The binder covers the face of a β-sheet on S-adenosylmethionine decarboxylase from Bacteroidota. Valines and a cysteine form a nonpolar patch on this face, with histidines, serines and aromatic side chains alongside and loops at the edges. The binder, an 85-residue miniprotein, meets it with strands of its own. All structures here are models, and each outcome reflects a computed assessment of the interface, with no affinity measured.

Target sequence: MVANLAVTDLSKLTGFESFKNFIDMLVDQHNLCKVGEVYHDFQNGGYTGVVCLTESHLSIHTWPENQYLTFDVFLSNHLKDNRPVTRLLYQRVKEYFKATVLFEQIIDR

Starting binder: MSEVYTAKDKDGEISVHVLRKEDIVYFVGMEIDLKKDMLVGMLFAYSRIENGKLKLIAEEESFKASKRAREVFEKVMEEYARRLQ

Computed backbone of the complex, before any changes:
């Protein structure tokens, strides 16, 4: 899953902490298992985040100056089908940002 | 559990995060241009430990990293694999 999303409320595009808390809540709610994560804030306010789960990972890159973000979810599918988890995470992220979809594509890997 | 390996020069910084839970090990490489404060490379590896050995399952390059960043990323994975034995 690869997506470019437009966002009018810029407050969620700056600083990673709110997004981190949101993802942590989703992980708890859906009994997912986080292996680790990496977040980095840039001086322009935008951020990059990677959250690694047992058999999938997500990445986000925000561009507050352009009022959009890129969001990707990748599956390993080593032990089971993770397509439902991918769809769930993507839908909840769209709702979190109240985003408009500019581009989305499911890329089978 | 996590570890971070950093290589830095005048051109930029390469950090490699080793993220582990049980027998699952992710490697996340970030290459940052320090003058522009920009992400310029990003590397990813998903692996597992089997019989005391690191087995690479999947790799990905989200942003095309420099040759040096890829070399640092691979060296970190090799050194981690050696420590398991």
């Amino acid at each position: 899953m690869v997506a470019n999303l437009a966002v009018t409320d810029l407050s969620k595009l700056t600083g990673f902490e709110s997004f981190k808390n949101f993802i942590d809540m989703l992980v708890d709610q859906h009994n997912l298992c986080k292996v680790g994560e990496v977040y980095h804030d840039f001086q322009n306010g935008g951020y990059t985040g990677v959250v690694c789960l047992t058999e999938s990972h997500l990445s986000i890159h925000t561009w507050p100056e352009n009022q959009y973000l890129t969001f990707d979810v990748f599956l390993s599918n080593h032990l089971k089908d993770n397509r439902p988890v991918t769809r769930l995470l993507y839908q909840r992220v769209k709702e979190y940002f109240k985003a408009t979809v500019l581009f989305e594509q499911i890329i089978d890997r | 559990m996590s570890e971070v390996y950093t290589a830095k020069d005048k051109d930029g910084e390469i950090s490699v995060h080793v993220l582990r839970k049980e027998d699952i090990v992710y490697f996340v490489g970030m290459e940052i241009d320090l003058k522009k404060d920009m992400l310029v490379g990003m590397l990813f590896a998903y692996s597992r430990i089997e019989n005391g050995k690191l087995k690479l399952i999947a790799e990905e390059e989200s942003f095309k990293a420099s040759k040096r960043a890829r070399e640092v990323f691979e060296k970190v994975m090799e050194e981690y694999a050696r420590r398991l034995q």

Each candidate is compared with the parent sequence, meaning the best design so far. Edits are always in the binder, and target residues are marked as such.

Candidate 1 makes the edits M1->G and A58->F and is favored by the calculation. Position 1 has no lasting contact with the target in either form. A58, on strand 5, has none either, but phenylalanine reaches target H57 and S76, and L19 also picks up target C52. The added ring is a plausible source of the gain, though it is not tested alone. Both edits enter the parent sequence.

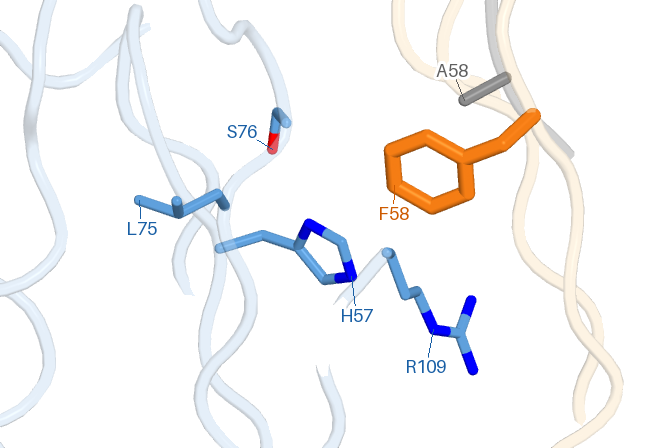
A58->F near target H57, S76 and R109, with the old side chain in gray, the new one in orange and target residues in blue. These views use one predicted model apiece and draw its polar contacts as dashes; the text goes by what most predictions agree on, which may be fewer bonds.

Candidate 2, with I57->D and S62->E, is neither favored nor disfavored. Both strand 5 positions start without stable contacts. D57 only grazes target H78, while E62 hydrogen-bonds to target S59 and H61 but brings its negative charge close to target D72. Repulsion may offset the new bonds. The parent sequence stays.

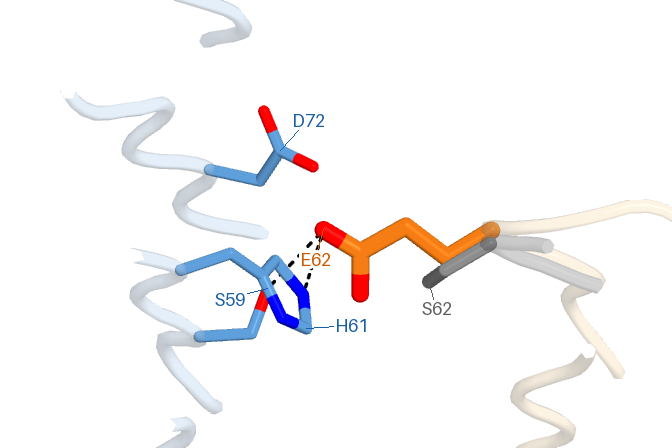
S62->E with target S59, H61 and D72.

Candidate 3 pairs Y26->F with M30->R, and the calculation strongly disfavors it. On strand 3, Y26 lies against target V35, C52, L53, H57 and S76, hydrogen-bonding to S76 and to the backbone of L53 and S56. Phenylalanine keeps the packing on target V35, C52 and L53 but, lacking the hydroxyl, makes none of these bonds. R30 retains methionine's contact with target H40 and loses target T48. Either the missing bonds or the new charge could be costly, and neither edit is kept.

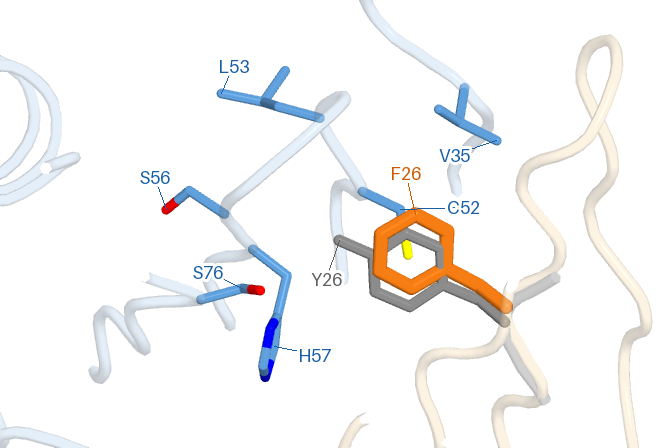
Y26->F among target V35, C52, L53, S56, H57 and S76.

Candidate 4 introduces K21->L and E60->A and is disfavored. K21, on strand 2, touches target C33 and V35, whereas leucine reaches only V35. On strand 5, alanine gives up E60's hydrogen bond to target H57 and its salt bridge with target R109. Removing an acid from beside that arginine is a likely part of the penalty.

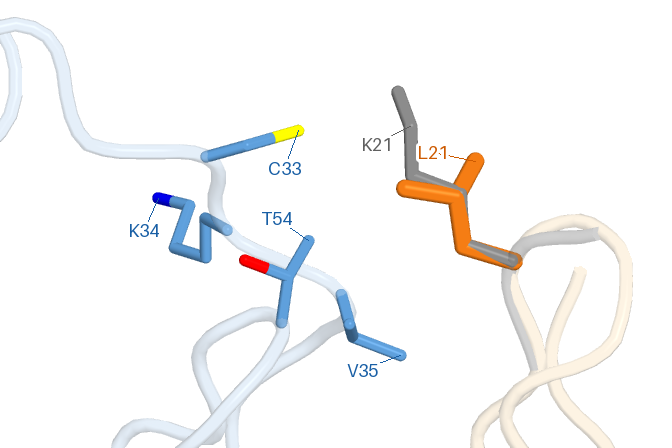
K21->L beside target C33, K34, V35 and T54.

Candidate 5 carries I24->N and D37->L. The calculation disfavors the pair. D37, on strand 4, rests against target F42 and Q43 and hydrogen-bonds to the backbone of Q43. Leucine has no polar group for that bond and only touches target Q43. On strand 3, position 24 trades target T54 for V35, and Y26 loses its hold on target L53. New contacts elsewhere, including one from Y46 to target E55, apparently do not compensate.

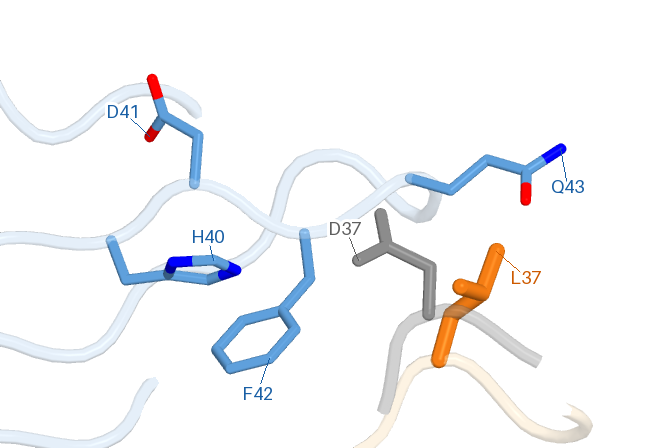
D37->L beside target H40, F42 and Q43.

In candidate 6, M42->H and F58->A are together disfavored. M42 extends from strand 4 across target T48, V50 and H61, while the more polar histidine only brushes target V50, S59 and H61. Nearby L39 loses target F42 and T48, and A58 no longer reaches the target. The cost could arise in either region.

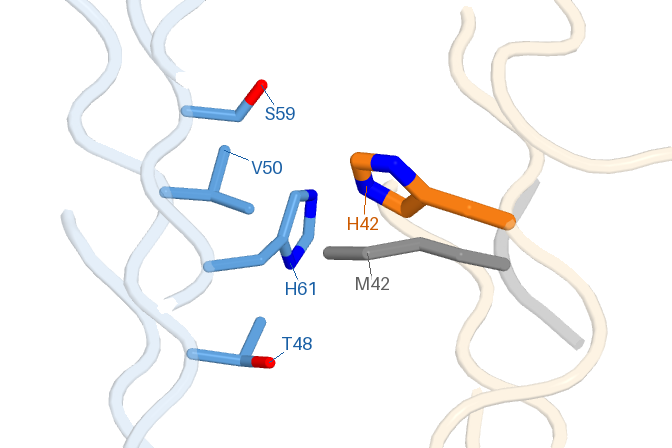
M42->H over target T48, V50, S59 and H61.

Candidate 7 combines M30->L with F58->A and comes out level with the parent sequence, which is retained. Leucine exchanges methionine's contacts with target H40 and T48 for one with target V38, a reasonable nonpolar partner. A58 again loses target H57 and S76. Unless leucine makes up the difference, the ring at 58 matters less than candidate 1 suggests, which points toward M42->H as the larger problem in candidate 6.

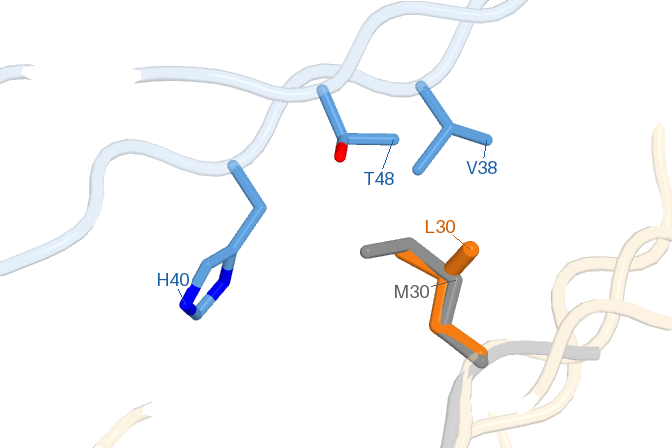
M30->L near target V38, H40 and T48.

Candidate 8, bearing H17->V and F44->A, is heavily disfavored by the calculation. Position 17, on strand 2, contacts target V38 with either side chain. F44, on strand 4, covers target V50, C52 and H57, while alanine scarcely reaches H57. Shrinking a ring to a methyl group may leave a gap in the interface, although a contribution from H17->V cannot be excluded.

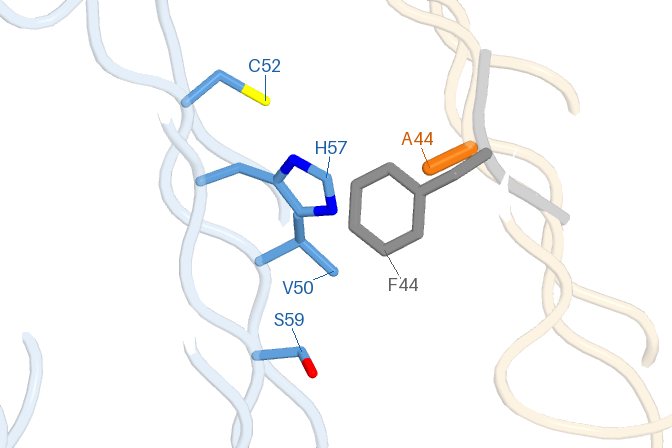
F44->A facing target V50, C52, H57 and S59.

Candidate 9 has R20->K and D37->A and is disfavored. Arginine and lysine at position 20, on strand 2, both just skim target V35. A37 still touches target Q43 but loses the backbone hydrogen bond and the contact with target F42, which I32 picks up. Since so little changes at position 20, the missing aspartate is the likelier cause.

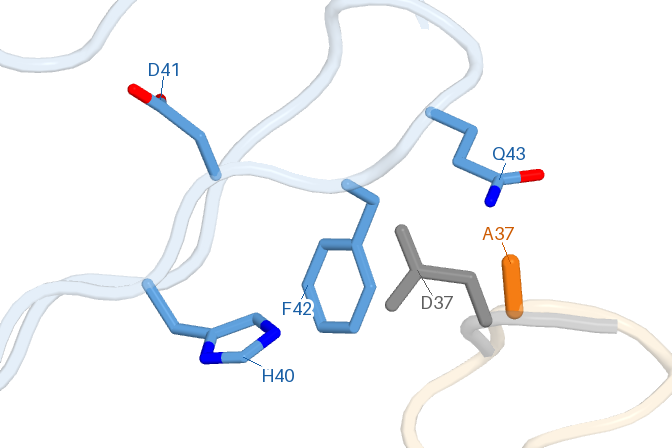
D37->A next to target H40, F42 and Q43.

For candidate 10, the edits are Y26->E and D37->N, and the calculation disfavors them by a wide margin. Glutamate keeps only target C52 from tyrosine's partners and places a charge by a nonpolar patch. N37 touches target Q43 without bonding to its backbone and loses target F42. Both sites lose their backbone hydrogen bonds at once, so their shares of the loss cannot be separated.

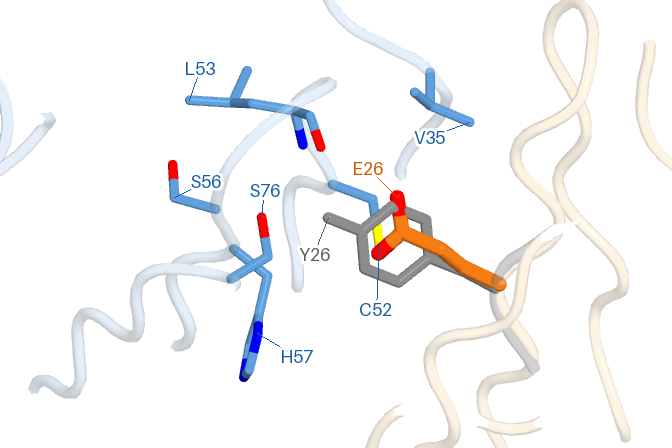
Y26->E facing target V35, C52, L53, S56, H57 and S76.

Candidate 11 tests Y26->V with E59->K and is disfavored. Valine suits target V35 and C52 and keeps both, but it is short and cannot make tyrosine's hydrogen bonds. Y46 gains a bond to the backbone of target S56, while V28, L39 and F58 lose target V50, F42 and H57, respectively. Position 59, on strand 5, stays clear of the target with either charge, so the change at 26 probably dominates.

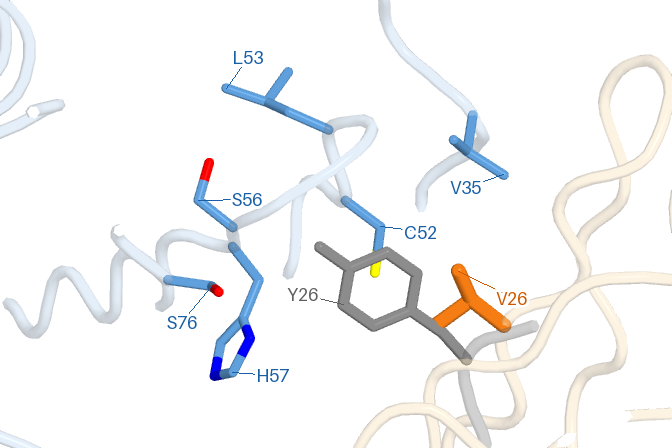
Y26->V with target V35, C52, L53, S56, H57 and S76.

Candidate 12 brings D37->T and E59->D, a strongly disfavored combination. Threonine touches target Q43, but its hydroxyl does not take over the backbone bond, and target F42 is lost. Y26 also slips off target L53, while position 59 remains uninvolved. Polarity alone seems insufficient at 37, though the contacts do not explain why the drop is larger than with alanine.

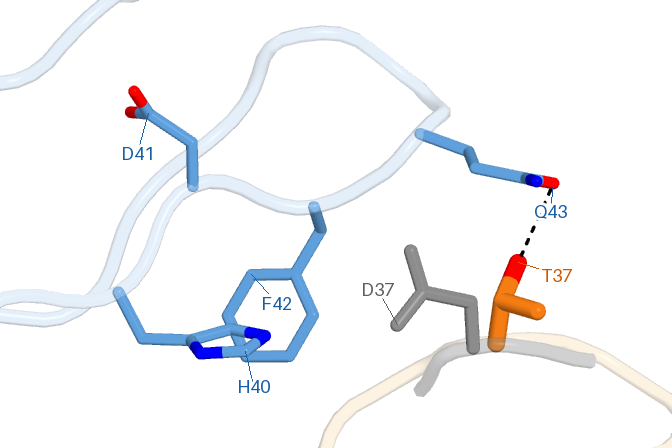
D37->T alongside target H40, F42 and Q43.

The calculation disfavors candidate 13, which contains D37->N and L39->M. On strand 4, methionine preserves leucine's contacts with target F42 and T48. Asparagine keeps target F42 and Q43 this time, yet the backbone bond is still absent. L19 and V28 also lose target C52 and V38. With local packing largely intact, the result suggests that aspartate's charged carboxylate is a better hydrogen-bond acceptor here than a neutral amide.

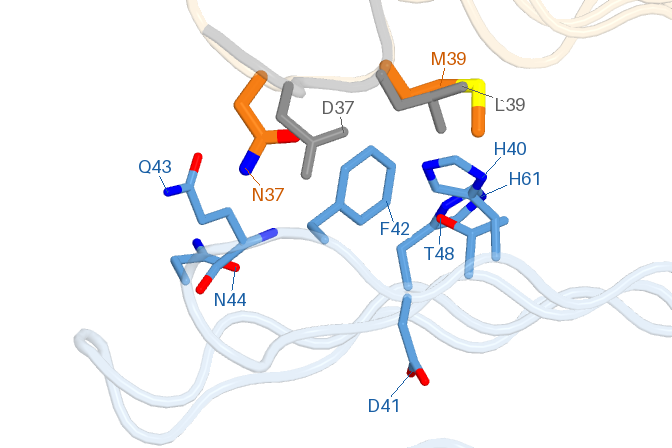
D37->N and L39->M near target F42, Q43, T48 and H61.

Candidate 14 joins I24->L to D37->N and is sharply disfavored. Leucine touches target T54 just as isoleucine does. N37 now hydrogen-bonds to target H40 in place of the Q43 backbone and leaves target F42. Farther off, L19 loses target C52 and E60 loses its bond to target H57. The substitute bond does not appear to replace the original, although leucine's weaker preference for strands could also contribute.

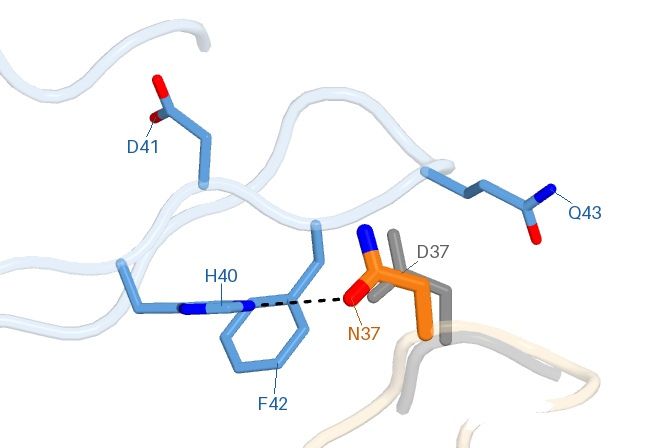
D37->N with target H40, F42 and Q43.

With M42->F and E59->A, candidate 15 is disfavored by the calculation. The new ring contacts target V50, S59 and H61 and gives up target T48, while position 59 again has no partner. I32 and L39 gain contacts, but L19 loses target C52, Y26 its packing on target L53, and E60 its bond to target H57. Together with the histidine result, this suggests that flexible methionine fits here better than a rigid ring.

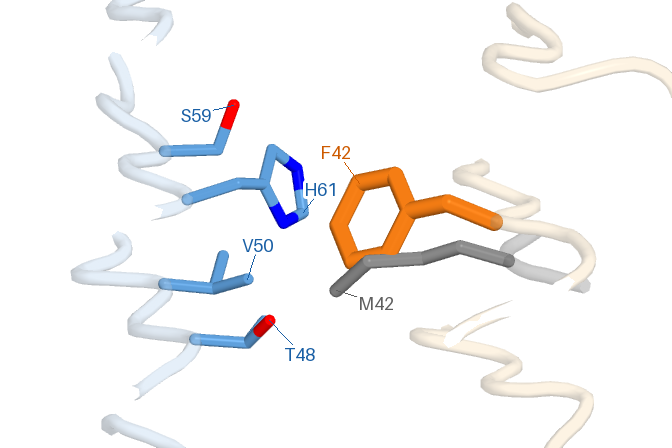
M42->F against target T48, V50, S59 and H61.

Candidate 16 applies L39->K and F63->I and is strongly disfavored. Lysine keeps target F42 and T48 and adds target H61, but it carries a charge into a site that held a nonpolar side chain. F63, on strand 5, lies against the rings of target H61 and W63, and isoleucine reaches neither. Partial burial of the charge and lost aromatic packing are both plausible costs.

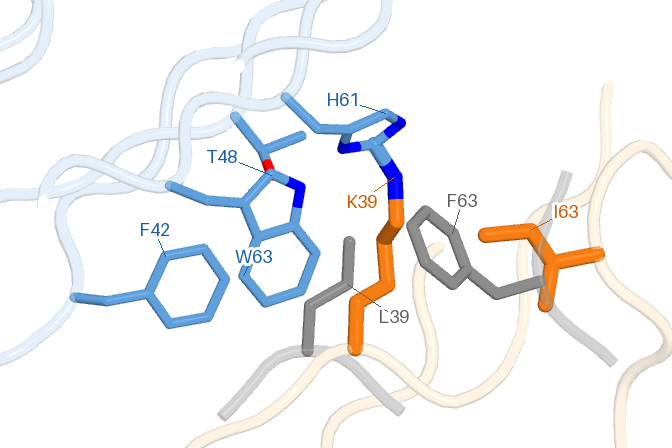
L39->K and F63->I with target F42, T48, H61 and W63.

Candidate 17 combines F44->I and S62->E, and the calculation favors it. Isoleucine keeps target H57 while giving up target V50 and C52, so losing those contacts cannot by itself explain candidate 8. A branched side chain may fill enough space where alanine does not, and it suits a strand. E62 again bonds to target S59 and H61, close to the like charge of target D72. Because S62->E brought no gain alongside I57->D, the credit remains uncertain. Both edits join the parent sequence.

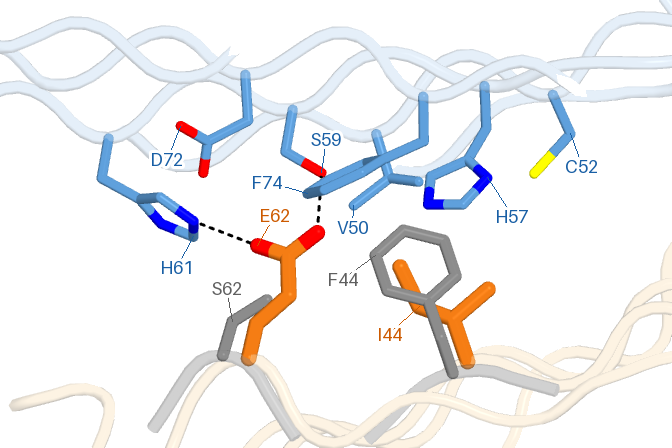
F44->I and S62->E facing target V50, C52, H57, S59, H61 and D72.

Candidate 18 makes the edits I24->V and Y46->R, and the calculation shows no clear preference. Valine retains target V35 and loses target T54. On strand 4, arginine exchanges tyrosine's hydrogen bond to the backbone of target T54 for contact with target E55, with no salt bridge seen. M42 gains target T48 and F58 gains target F74, perhaps balancing the losses. The parent sequence is unchanged.

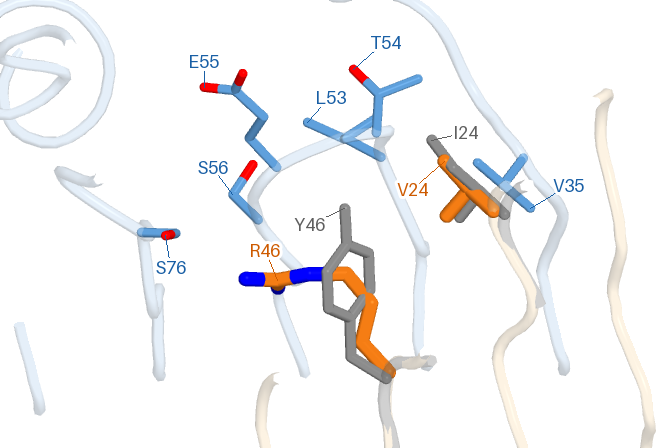
Y46->R and I24->V near target V35, T54, E55 and S56.

Candidate 19, with Y26->W and N51->G, is neither favored nor disfavored and is not carried forward. Tryptophan packs against target V35, C52, S56 and H57 and keeps the hydrogen bond to the backbone of target L53, though not that to S56. Position 51 lies in a loop and makes no lasting contact either way. Unlike phenylalanine, glutamate and valine, tryptophan offers both a ring and a hydrogen-bond donor, which may be why it is tolerated.

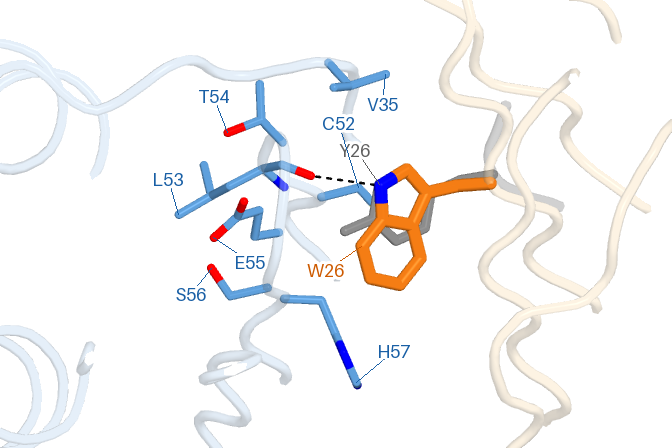
Y26->W among target V35, C52, L53, S56 and H57.

The best design overall is candidate 17, which differs from the start by M1->G, F44->I, A58->F and S62->E. It is favored over the starting binder, and its interface is predicted with confidence.

Final binder: GSEVYTAKDKDGEISVHVLRKEDIVYFVGMEIDLKKDMLVGMLIAYSRIENGKLKLIFEEEEFKASKRAREVFEKVMEEYARRLQ

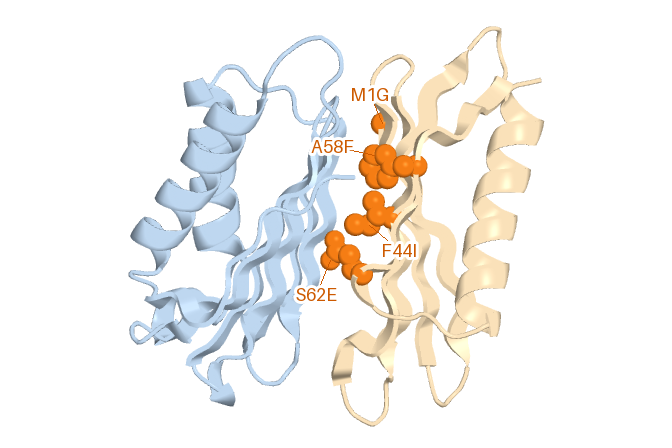
The final complex, with the target in pale blue, the binder in pale orange and the side chains that differ from the start as orange spheres.

For this target, the predictions favor a nonpolar strand surface anchored by hydrogen bonds to the target's loop backbone, with the caution that every edit is tested in a pair. The most consistent preferences are at binder positions 26 and 37. Position 26 does best with an aromatic donor, tyrosine or tryptophan, that covers target V35 and C52 and bonds to the backbone of target L53. Position 37 does best with aspartate at the backbone of target Q43, and every candidate that replaces it is disfavored.

Between these anchors, the models favor methionine or leucine at 30, leucine at 39, methionine at 42 and a sizeable nonpolar residue such as isoleucine at 44. On strand 5, the favored designs keep E60 by target H57 and R109, and F63 against target H61. F58 and E62 belong to the best design, with less certain benefit, while positions 24 and 46 allow some variation. The predictions argue against charges at 26, 30 or 39, rings at 42, alanine at 44, and any edit that preserves packing at an anchor while sacrificing its bonding to the target backbone.